The target was an F5/8 type C domain-containing protein from Gammaproteobacteria.

Target sequence: MIAFVIATTGQSHAGEVSIEAANFRNTGAEQWSVNTTLKHADTGWDHYADNWRIVDENGKVIGERVLQHPHVDEQPFTRSLSVNIPTSITTVFIEAHDKKHGWTSRRLKVDLNMAKDGRLTVRP

Starting minibinder sequence: QTLEERFVSFADKRKKQLRFTKYAIAERVRAGKGTEKDLKTIKSIKRDYEMIKKIYLNYSLYDDNKLEQLIDDLRGDLRAFYKKNGLKGFN

Backbone model:
Amino acid sequence: MIAFVIATTGQSHAGEVSIEAANFRNTGAEQWSVNTTLKHADTGWDHYADNWRIVDENGKVIGERVLQHPHVDEQPFTRSLSVNIPTSITTVFIEAHDKKHGWTSRRLKVDLNMAKDGRLTVRP
Amino acid sequence: QTLEERFVSFADKRKKQLRFTKYAIAERVRAGKGTEKDLKTIKSIKRDYEMIKKIYLNYSLYDDNKLEQLIDDLRGDLRAFYKKNGLKGFN
Repeated sequence: MIAFVIATTGQSHAGEVSIEAANFRNTGAEQWSVNTTLKHADTGWDHYADNWRIVDENGKVIGERVLQHPHVDEQPFTRSLSVNIPTSITTVFIEAHDKKHGWTSRRLKVDLNMAKDGRLTVRP
Repeated sequence: QTLEERFVSFADKRKKQLRFTKYAIAERVRAGKGTEKDLKTIKSIKRDYEMIKKIYLNYSLYDDNKLEQLIDDLRGDLRAFYKKNGLKGFN
């Protein structure tokens, strides 16, 4: 008799939002347009990615992007934020939020000094 | 182009696309070919109409950052619709 072993792999983040990529484009002296791509198993209003933000090294919120509704079928998805980042801040992090798990434990580190011609794309 | 002009442009395009989609679904249902996906699409249409209406009614209350986010939401949803349905004419 052959026994089946069903291996189940869970996400190490217990269903947190996955931050797939971010694109930073300098649009002025301290102004940036940030396109963040998220992936999450949105199921509806009770459980969906509802926010992402940019924080500095101390956790101070530099900008916040509210996500207006669940994206059950549109995954991954990208939304934009215009944000002012003081020139004294060279390292920022992107964090995402969902209704059940809160803010992500994994965050995307961004070194703005790596921008070329005012543009930077970061992936985990 | 002002943020107001950008909003009107995307909202008009989205409303036109939503109207077309609603009529197409109505024709399928009348022909006995309606699907469960059509029902989900109708719900999405209703949501987007309500969002557009909310923006129009509350326009003067939104700062530029909020209005930019709402315009980006409309653009994102419209782009996703074109991609899902293999449609052309949206950038």

All structures and outcomes described here were computed predictions, and none came from an experiment.

The first candidate carried p.Arg47Met, p.Glu68Val, p.Gln69Arg and p.Leu70Ile. Binder Arg47 had hydrogen-bonded to target His69, Glu68 to target Ser82, and Gln69 to target Glu64 and Arg65, while Leu70 lay against target Gln68. The set was predicted to diminish binding greatly. Met47 settled against target Gly44, Trp45, Pro70 and Val72, and Ile70 still met target Gln68, but none of the replacements kept the old hydrogen bonds, which may have outweighed the new packing.

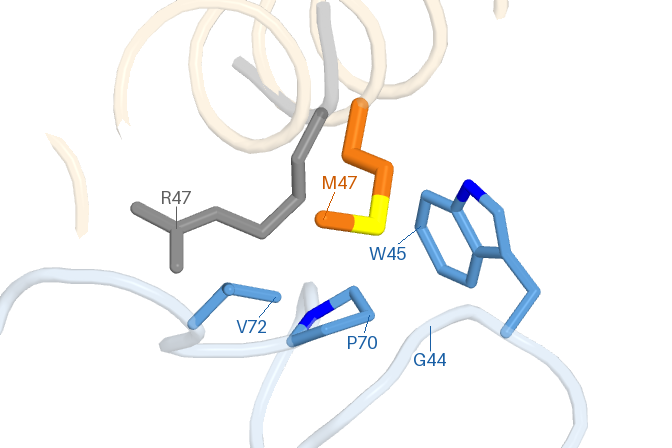
Close-up of p.Arg47Met, with the old side chain in gray overlaid on the new pose, the new one in orange, and target Gly44, Trp45, Pro70 and Val72 in blue. These views use one predicted model apiece and draw its polar contacts as dashes; the text follows the consensus of the predictions, so the two can differ.

Next, p.Leu3Ile altered a helix 1 residue with no lasting target contact. Predicted binding was essentially unchanged, so the starting sequence remained the working design. Ile3 also stayed off the target, which probably explained the indifference despite small contact shifts elsewhere.

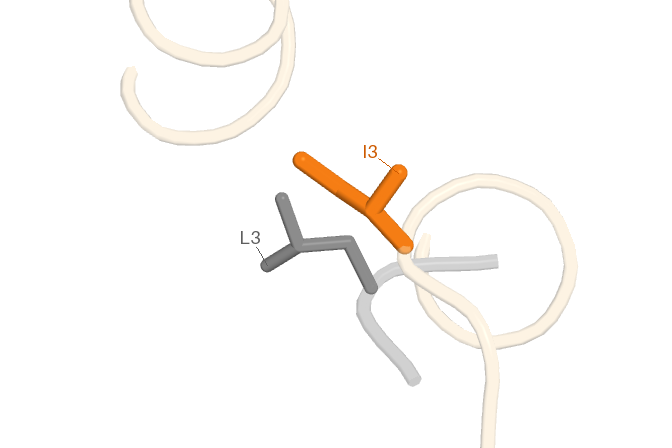
The site of p.Leu3Ile, with no target residue near enough to draw.

The third candidate combined p.Lys66Ser, p.Glu68Leu, p.Asp72Trp and p.Asp73Trp in helix 3. Binder Lys66 had grazed target Gln68, and Glu68 had bonded to target Ser82. Both aspartates had formed salt bridges with target Arg65, and binder Asp73 also with target Arg79. A steep drop in binding was predicted. No reliable complex emerged, but bulky neutral rings were plausibly poor substitutes for carboxylates facing arginines.

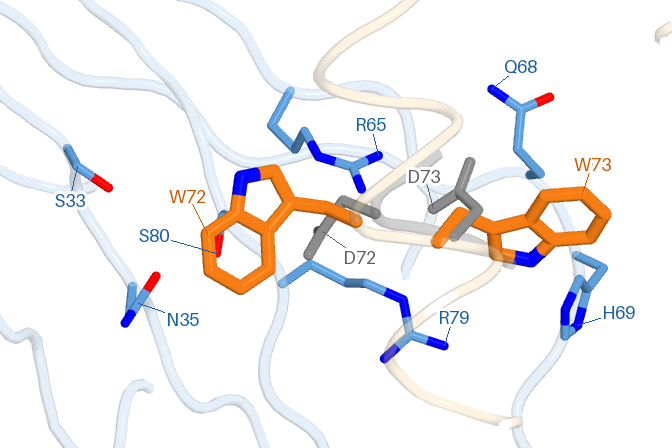
Mutations p.Asp73Trp and p.Asp72Trp, laid onto the earlier pose near target Arg65, Gln68, Arg79 and Ser80.

In the fourth candidate, p.Lys15Leu, p.Met51Leu and p.Asp63Ser changed residues without steady target contacts, while p.Glu68Lys changed a hydrogen-bond partner of target Ser82. Together they were predicted to diminish binding. Lys68 only brushed that serine, and binder Asn65 and Gln69 lost their bonds to the target backbone at Ser82 and Glu64. A looser hold on these strands may have been responsible, though no single mutation could be blamed.

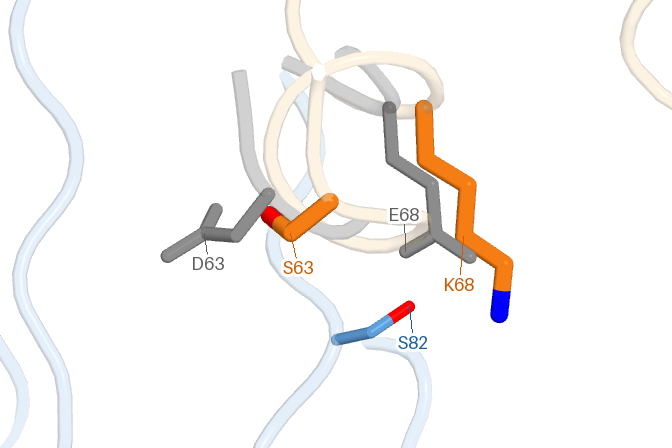
Mutations p.Glu68Lys and p.Asp63Ser, shown with target Ser82.

The fifth candidate introduced p.Asp12Ile, p.Lys16Leu and p.Arg19Ile in helix 1 and p.Met51Leu in helix 2. None of the old residues had consistently touched the target. The combination was predicted to boost binding and became the working design. The new side chains made no steady contacts either, but binder Phe20 now packed against target Gln68, and binder Ala26 against target His69, where binder Arg47 no longer packed. Exchanging charged residues for hydrophobic ones may have helped helix 1 settle toward the target.

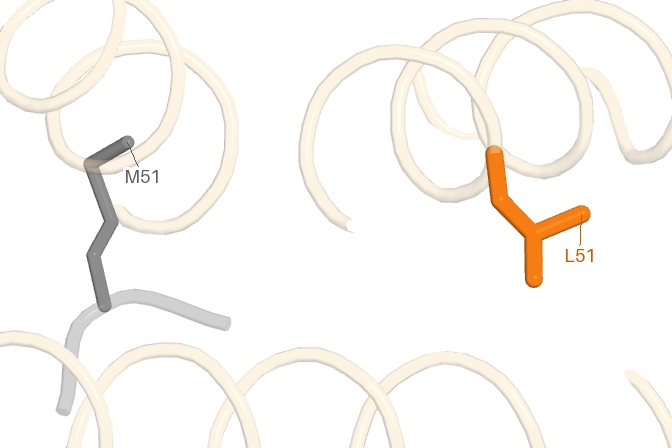
The site of p.Met51Leu, with the old binder overlaid on the new pose and no target residue in range.

On that background, p.Lys15Leu was tried alone, at a helix 1 position without a stable target contact. It was predicted to boost binding greatly and was carried into the working design. Leu15 found no partner on the target, yet binder Phe20 and Tyr23 now packed against target Trp45, with Tyr23 also hydrogen-bonding to it. Binder Ala26 left target His69, and binder Gln69 lost bonds to the target backbone. The benefit was probably indirect, through better placement of the aromatic rings. The same mutation had been in the fourth candidate, so its value apparently depended on the accompanying changes.

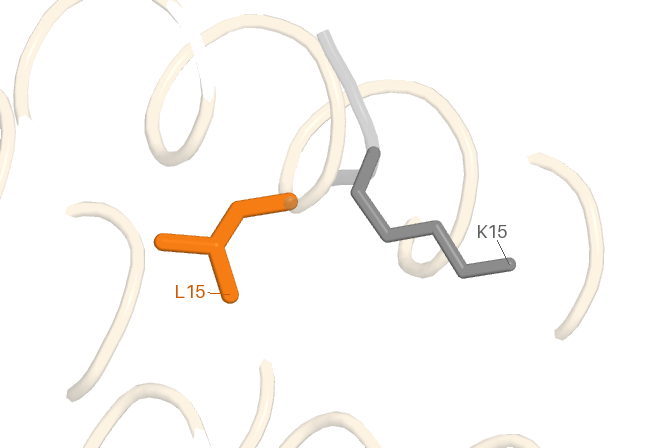
The site of p.Lys15Leu, with the old binder overlaid on the new pose and no target residue nearby.

The seventh candidate carried p.Leu16Arg, p.Lys22Met, p.Asp72Met and p.Asp77Asn. Binder Leu16 had skimmed target Gln68, and Lys22 had no steady partner. Binder Asp72 had paired with target Arg65, and Asp77 with target Arg79 while hydrogen-bonding to target His69 and His71. These mutations were predicted to diminish binding sharply. Met72 merely grazed target Ser80, Asn77 kept only the bond to target His69, and the helix 1 aromatics lost some contacts. Removing the salt bridges likely contributed, even though it also relieved a like-charge encounter with target Glu74.

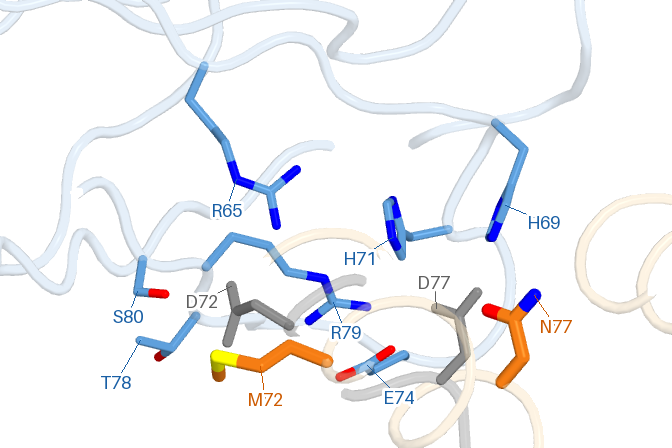
Mutations p.Asp77Asn and p.Asp72Met, shown with target Arg65, His69, His71, Glu74, Arg79 and Ser80.

Then came p.Ile19Val, p.Glu68Trp, p.Asp73Phe and p.Asp77Ser. Binder Ile19 had lightly touched target Gln68 and His69, Glu68 had bonded to target Ser82, and the aspartates had engaged the target's arginines. Predicted binding was greatly diminished. Without a dependable pose, new contacts could not be assigned, although lost charge pairing was again a reasonable suspect.

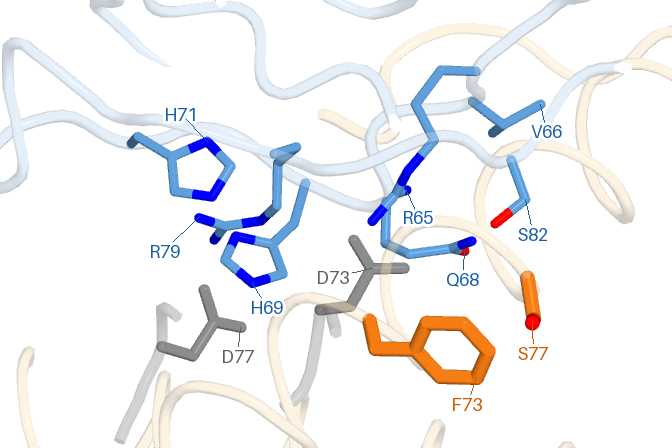
Mutations p.Asp77Ser and p.Asp73Phe, laid onto the earlier pose near target Arg65, His69, His71 and Arg79.

The ninth candidate combined p.Tyr23Leu, p.Asp72Gln, p.Gly76Glu and p.Ala80Arg. Binder Tyr23 had rested on target Trp45, His69 and Pro70, and Asp72 had bridged to target Arg65. Binder Gly76 had just reached target Arg79, and Ala80 had sat against target Glu74. The changes were predicted to diminish binding substantially. Arg80 gained a salt bridge with target Glu74 but lay near the like-charged target Arg79. Leu23 scarcely met target His69, and Gln72 and Glu76 held no steady contacts. The new bridge apparently could not repay the lost aromatic and acidic interactions.

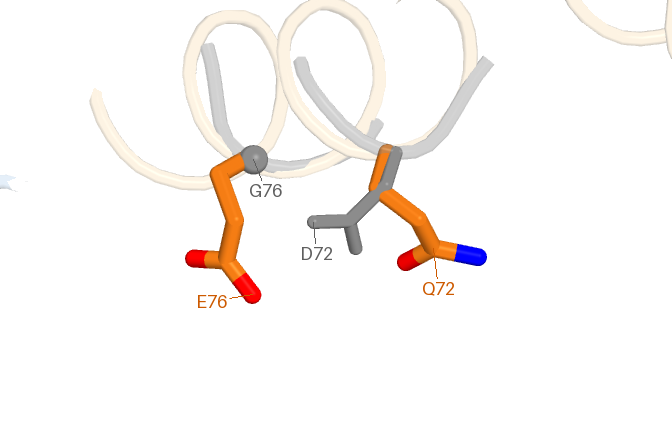
Mutations p.Asp72Gln and p.Gly76Glu, with the old binder overlaid on the new pose and no target residue in range.

The tenth candidate brought p.Leu16Ser, p.Gln69Glu, p.Asp77Arg and p.Ala80Thr. Binder Leu16 had brushed target Gln68, Gln69 and Ala80 had packed against target Arg65 and Glu74 respectively, and Asp77 had held target His69, His71 and Arg79. The prediction was for heavily diminished binding. No trustworthy pose was obtained, but an arginine facing target Arg79 could have turned attraction into repulsion.

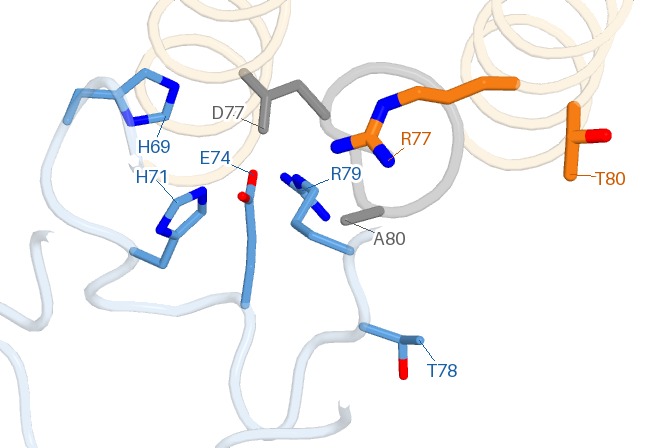
Mutations p.Asp77Arg and p.Ala80Thr, laid onto the earlier pose near target His69, His71, Glu74 and Arg79.

The single mutation p.Ile19Ser replaced a residue in only glancing contact with target Gln68 and His69. It was predicted to diminish binding greatly. Ser19 made no steady contact, binder Phe20 came away from target Trp45 and Gln68, and binder Tyr23 lost its hydrogen bond. New contacts from binder Arg47 and Lys84 did not compensate. The hydrophobic bulk of Ile19 probably supported the neighboring aromatic patch.

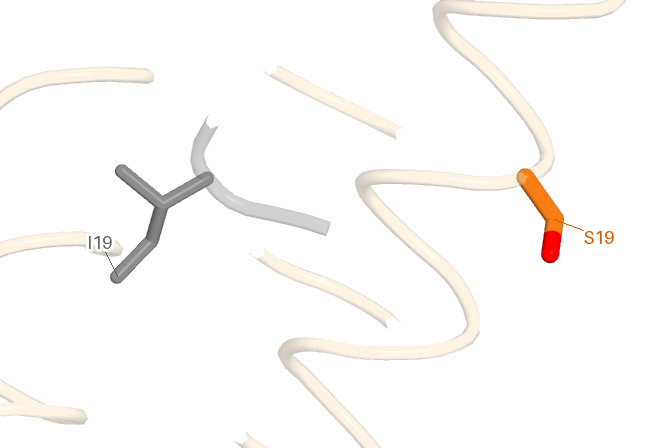
The site of p.Ile19Ser, with the old binder overlaid on the new pose and no target residue close by.

Another single mutation, p.Leu39Ile, changed a helix 2 residue with no regular target partner. Binding was predicted to stay about level, and the mutation was not kept. No contacts changed, as seemed reasonable for a conservative swap outside the interface.

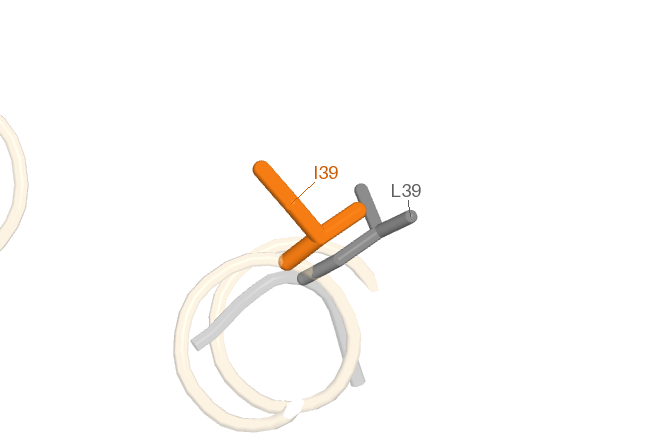
The site of p.Leu39Ile, with no target residue near enough to draw.

The thirteenth candidate carried p.Phe20Arg, p.Asp72Ile, p.Asp77Asn and p.Lys84Leu. Binder Phe20 had packed against target Trp45 and Gln68, the aspartates had paired with target Arg65 and Arg79, and Lys84 had leaned on target Asp73. This set was predicted to diminish binding severely. The binder could not be placed with confidence, perhaps because aromatic packing and salt bridges were removed together.

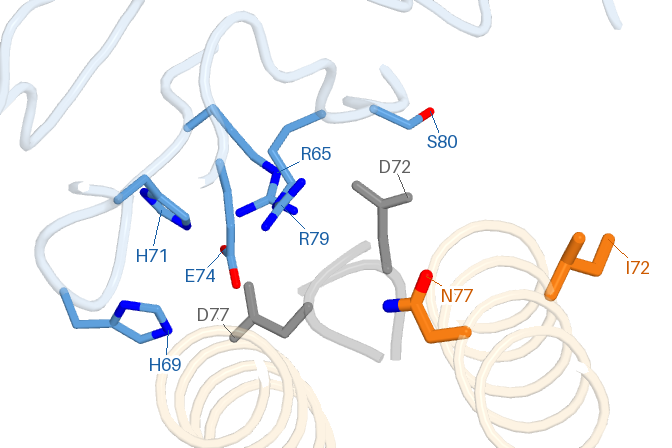
Mutations p.Asp77Asn and p.Asp72Ile, laid onto the earlier pose near target Arg65, His69, His71 and Arg79.

Next were p.Asn65Arg, p.Gln69Trp, p.Gly76Trp and p.Lys84Asn. Binder Asn65 and Gly76 had made slight contact with target Ser82 and Arg79, while Gln69 and Lys84 had packed against target Arg65 and Asp73. They were predicted to diminish binding by a wide margin. Yet binder Arg65 bonded to the backbone of target Ser82, Trp69 covered target Arg65, Val66 and Leu81, and Trp76 met target Thr78, Arg79 and Ser80. Packing against target Gln68 by Phe20 and against target Asp73 by residue 84 disappeared, but the contacts did not clearly explain so large a drop.

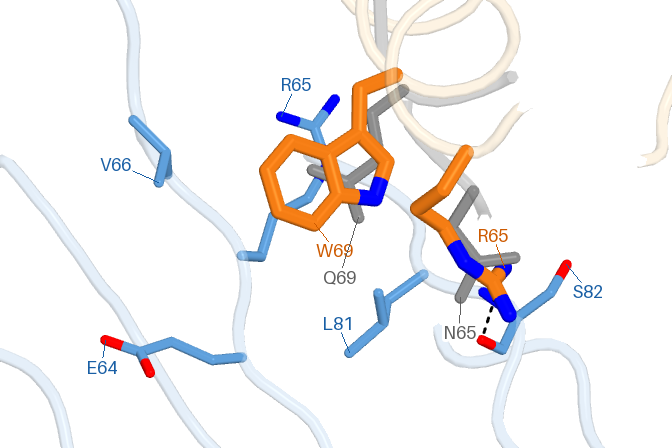
Mutations p.Gln69Trp and p.Asn65Arg, shown with target Glu64, Arg65, Val66, Leu81 and Ser82.

The fifteenth candidate combined p.Leu16Thr, p.Ile19Thr, p.Arg30His and p.Asn65Leu. Binder Leu16 and Ile19 had grazed target Gln68, and Asn65 had grazed target Ser82. Binder Arg30 had packed against target Val72 and formed a salt bridge with target Asp73. Binding was predicted to diminish steeply. Leu65 retained its light touch, but Thr16, Thr19 and His30 had no steady partners. Binder Phe20 and Tyr23 lost the same contacts as with p.Ile19Ser, suggesting that a small polar residue at position 19 had again unsettled them, with the missing salt bridge possibly adding to the cost.

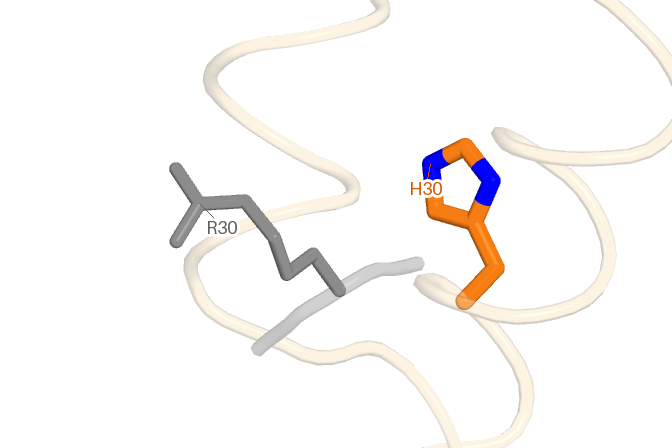
The site of p.Arg30His, with the old binder overlaid on the new pose and no target residue in range.

In the sixteenth candidate, p.Phe7Leu, p.Val8Ile and p.Ser9Glu altered helix 1 residues outside the interface, and p.Glu68Ser replaced the hydrogen-bond partner of target Ser82. Predicted binding was about the same, and the working design stood. None of the new residues held the target steadily, so that hydrogen bond appeared dispensable in this background.

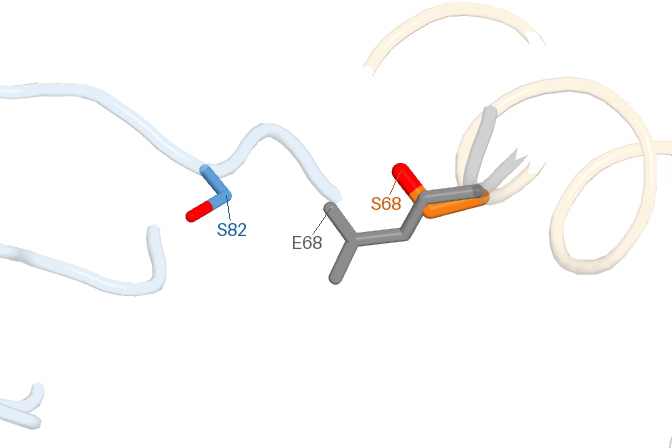
Mutation p.Glu68Ser, shown with target Ser82.

The best design overall was the sixth candidate, which carried p.Asp12Ile, p.Lys15Leu, p.Lys16Leu, p.Arg19Ile and p.Met51Leu. It was predicted to bind far better than the start, with a confidently modelled interface.

Final sequence: QTLEERFVSFAIKRLLQLIFTKYAIAERVRAGKGTEKDLKTIKSIKRDYELIKKIYLNYSLYDDNKLEQLIDDLRGDLRAFYKKNGLKGFN

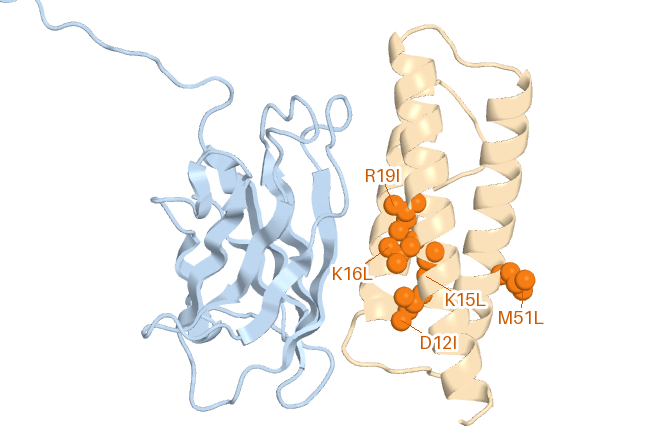
The whole final complex, with the target in pale blue, the binder in pale orange and side chains that differ from the start as orange spheres.

The predictions favored a binder with an acidic helix 3 and an aromatic patch on helix 1. Binder Asp72, Asp73 and Asp77 supplied carboxylates to target Arg65 and Arg79, with Asp77 also bonding to target His69 and His71, and binder Gln69, Leu70 and Ala80 packed alongside. Binder Phe20 and Tyr23 met target Trp45 and the loop from Gln68 to Pro70, while binder Arg30 paired with target Asp73. Hydrophobic Leu15 and Ile19 seemed to support the aromatic patch, and each mattered when changed alone despite little or no target contact.

The predictions disfavored small polar residues at binder position 19 and every candidate that replaced one of those aspartates, although the aspartates were never changed alone. Candidates that added tryptophans to helix 3 also fared poorly, even when they gained contacts. Conservative swaps at binder positions 3 and 39, and a serine at 68, were tolerated without any predicted gain.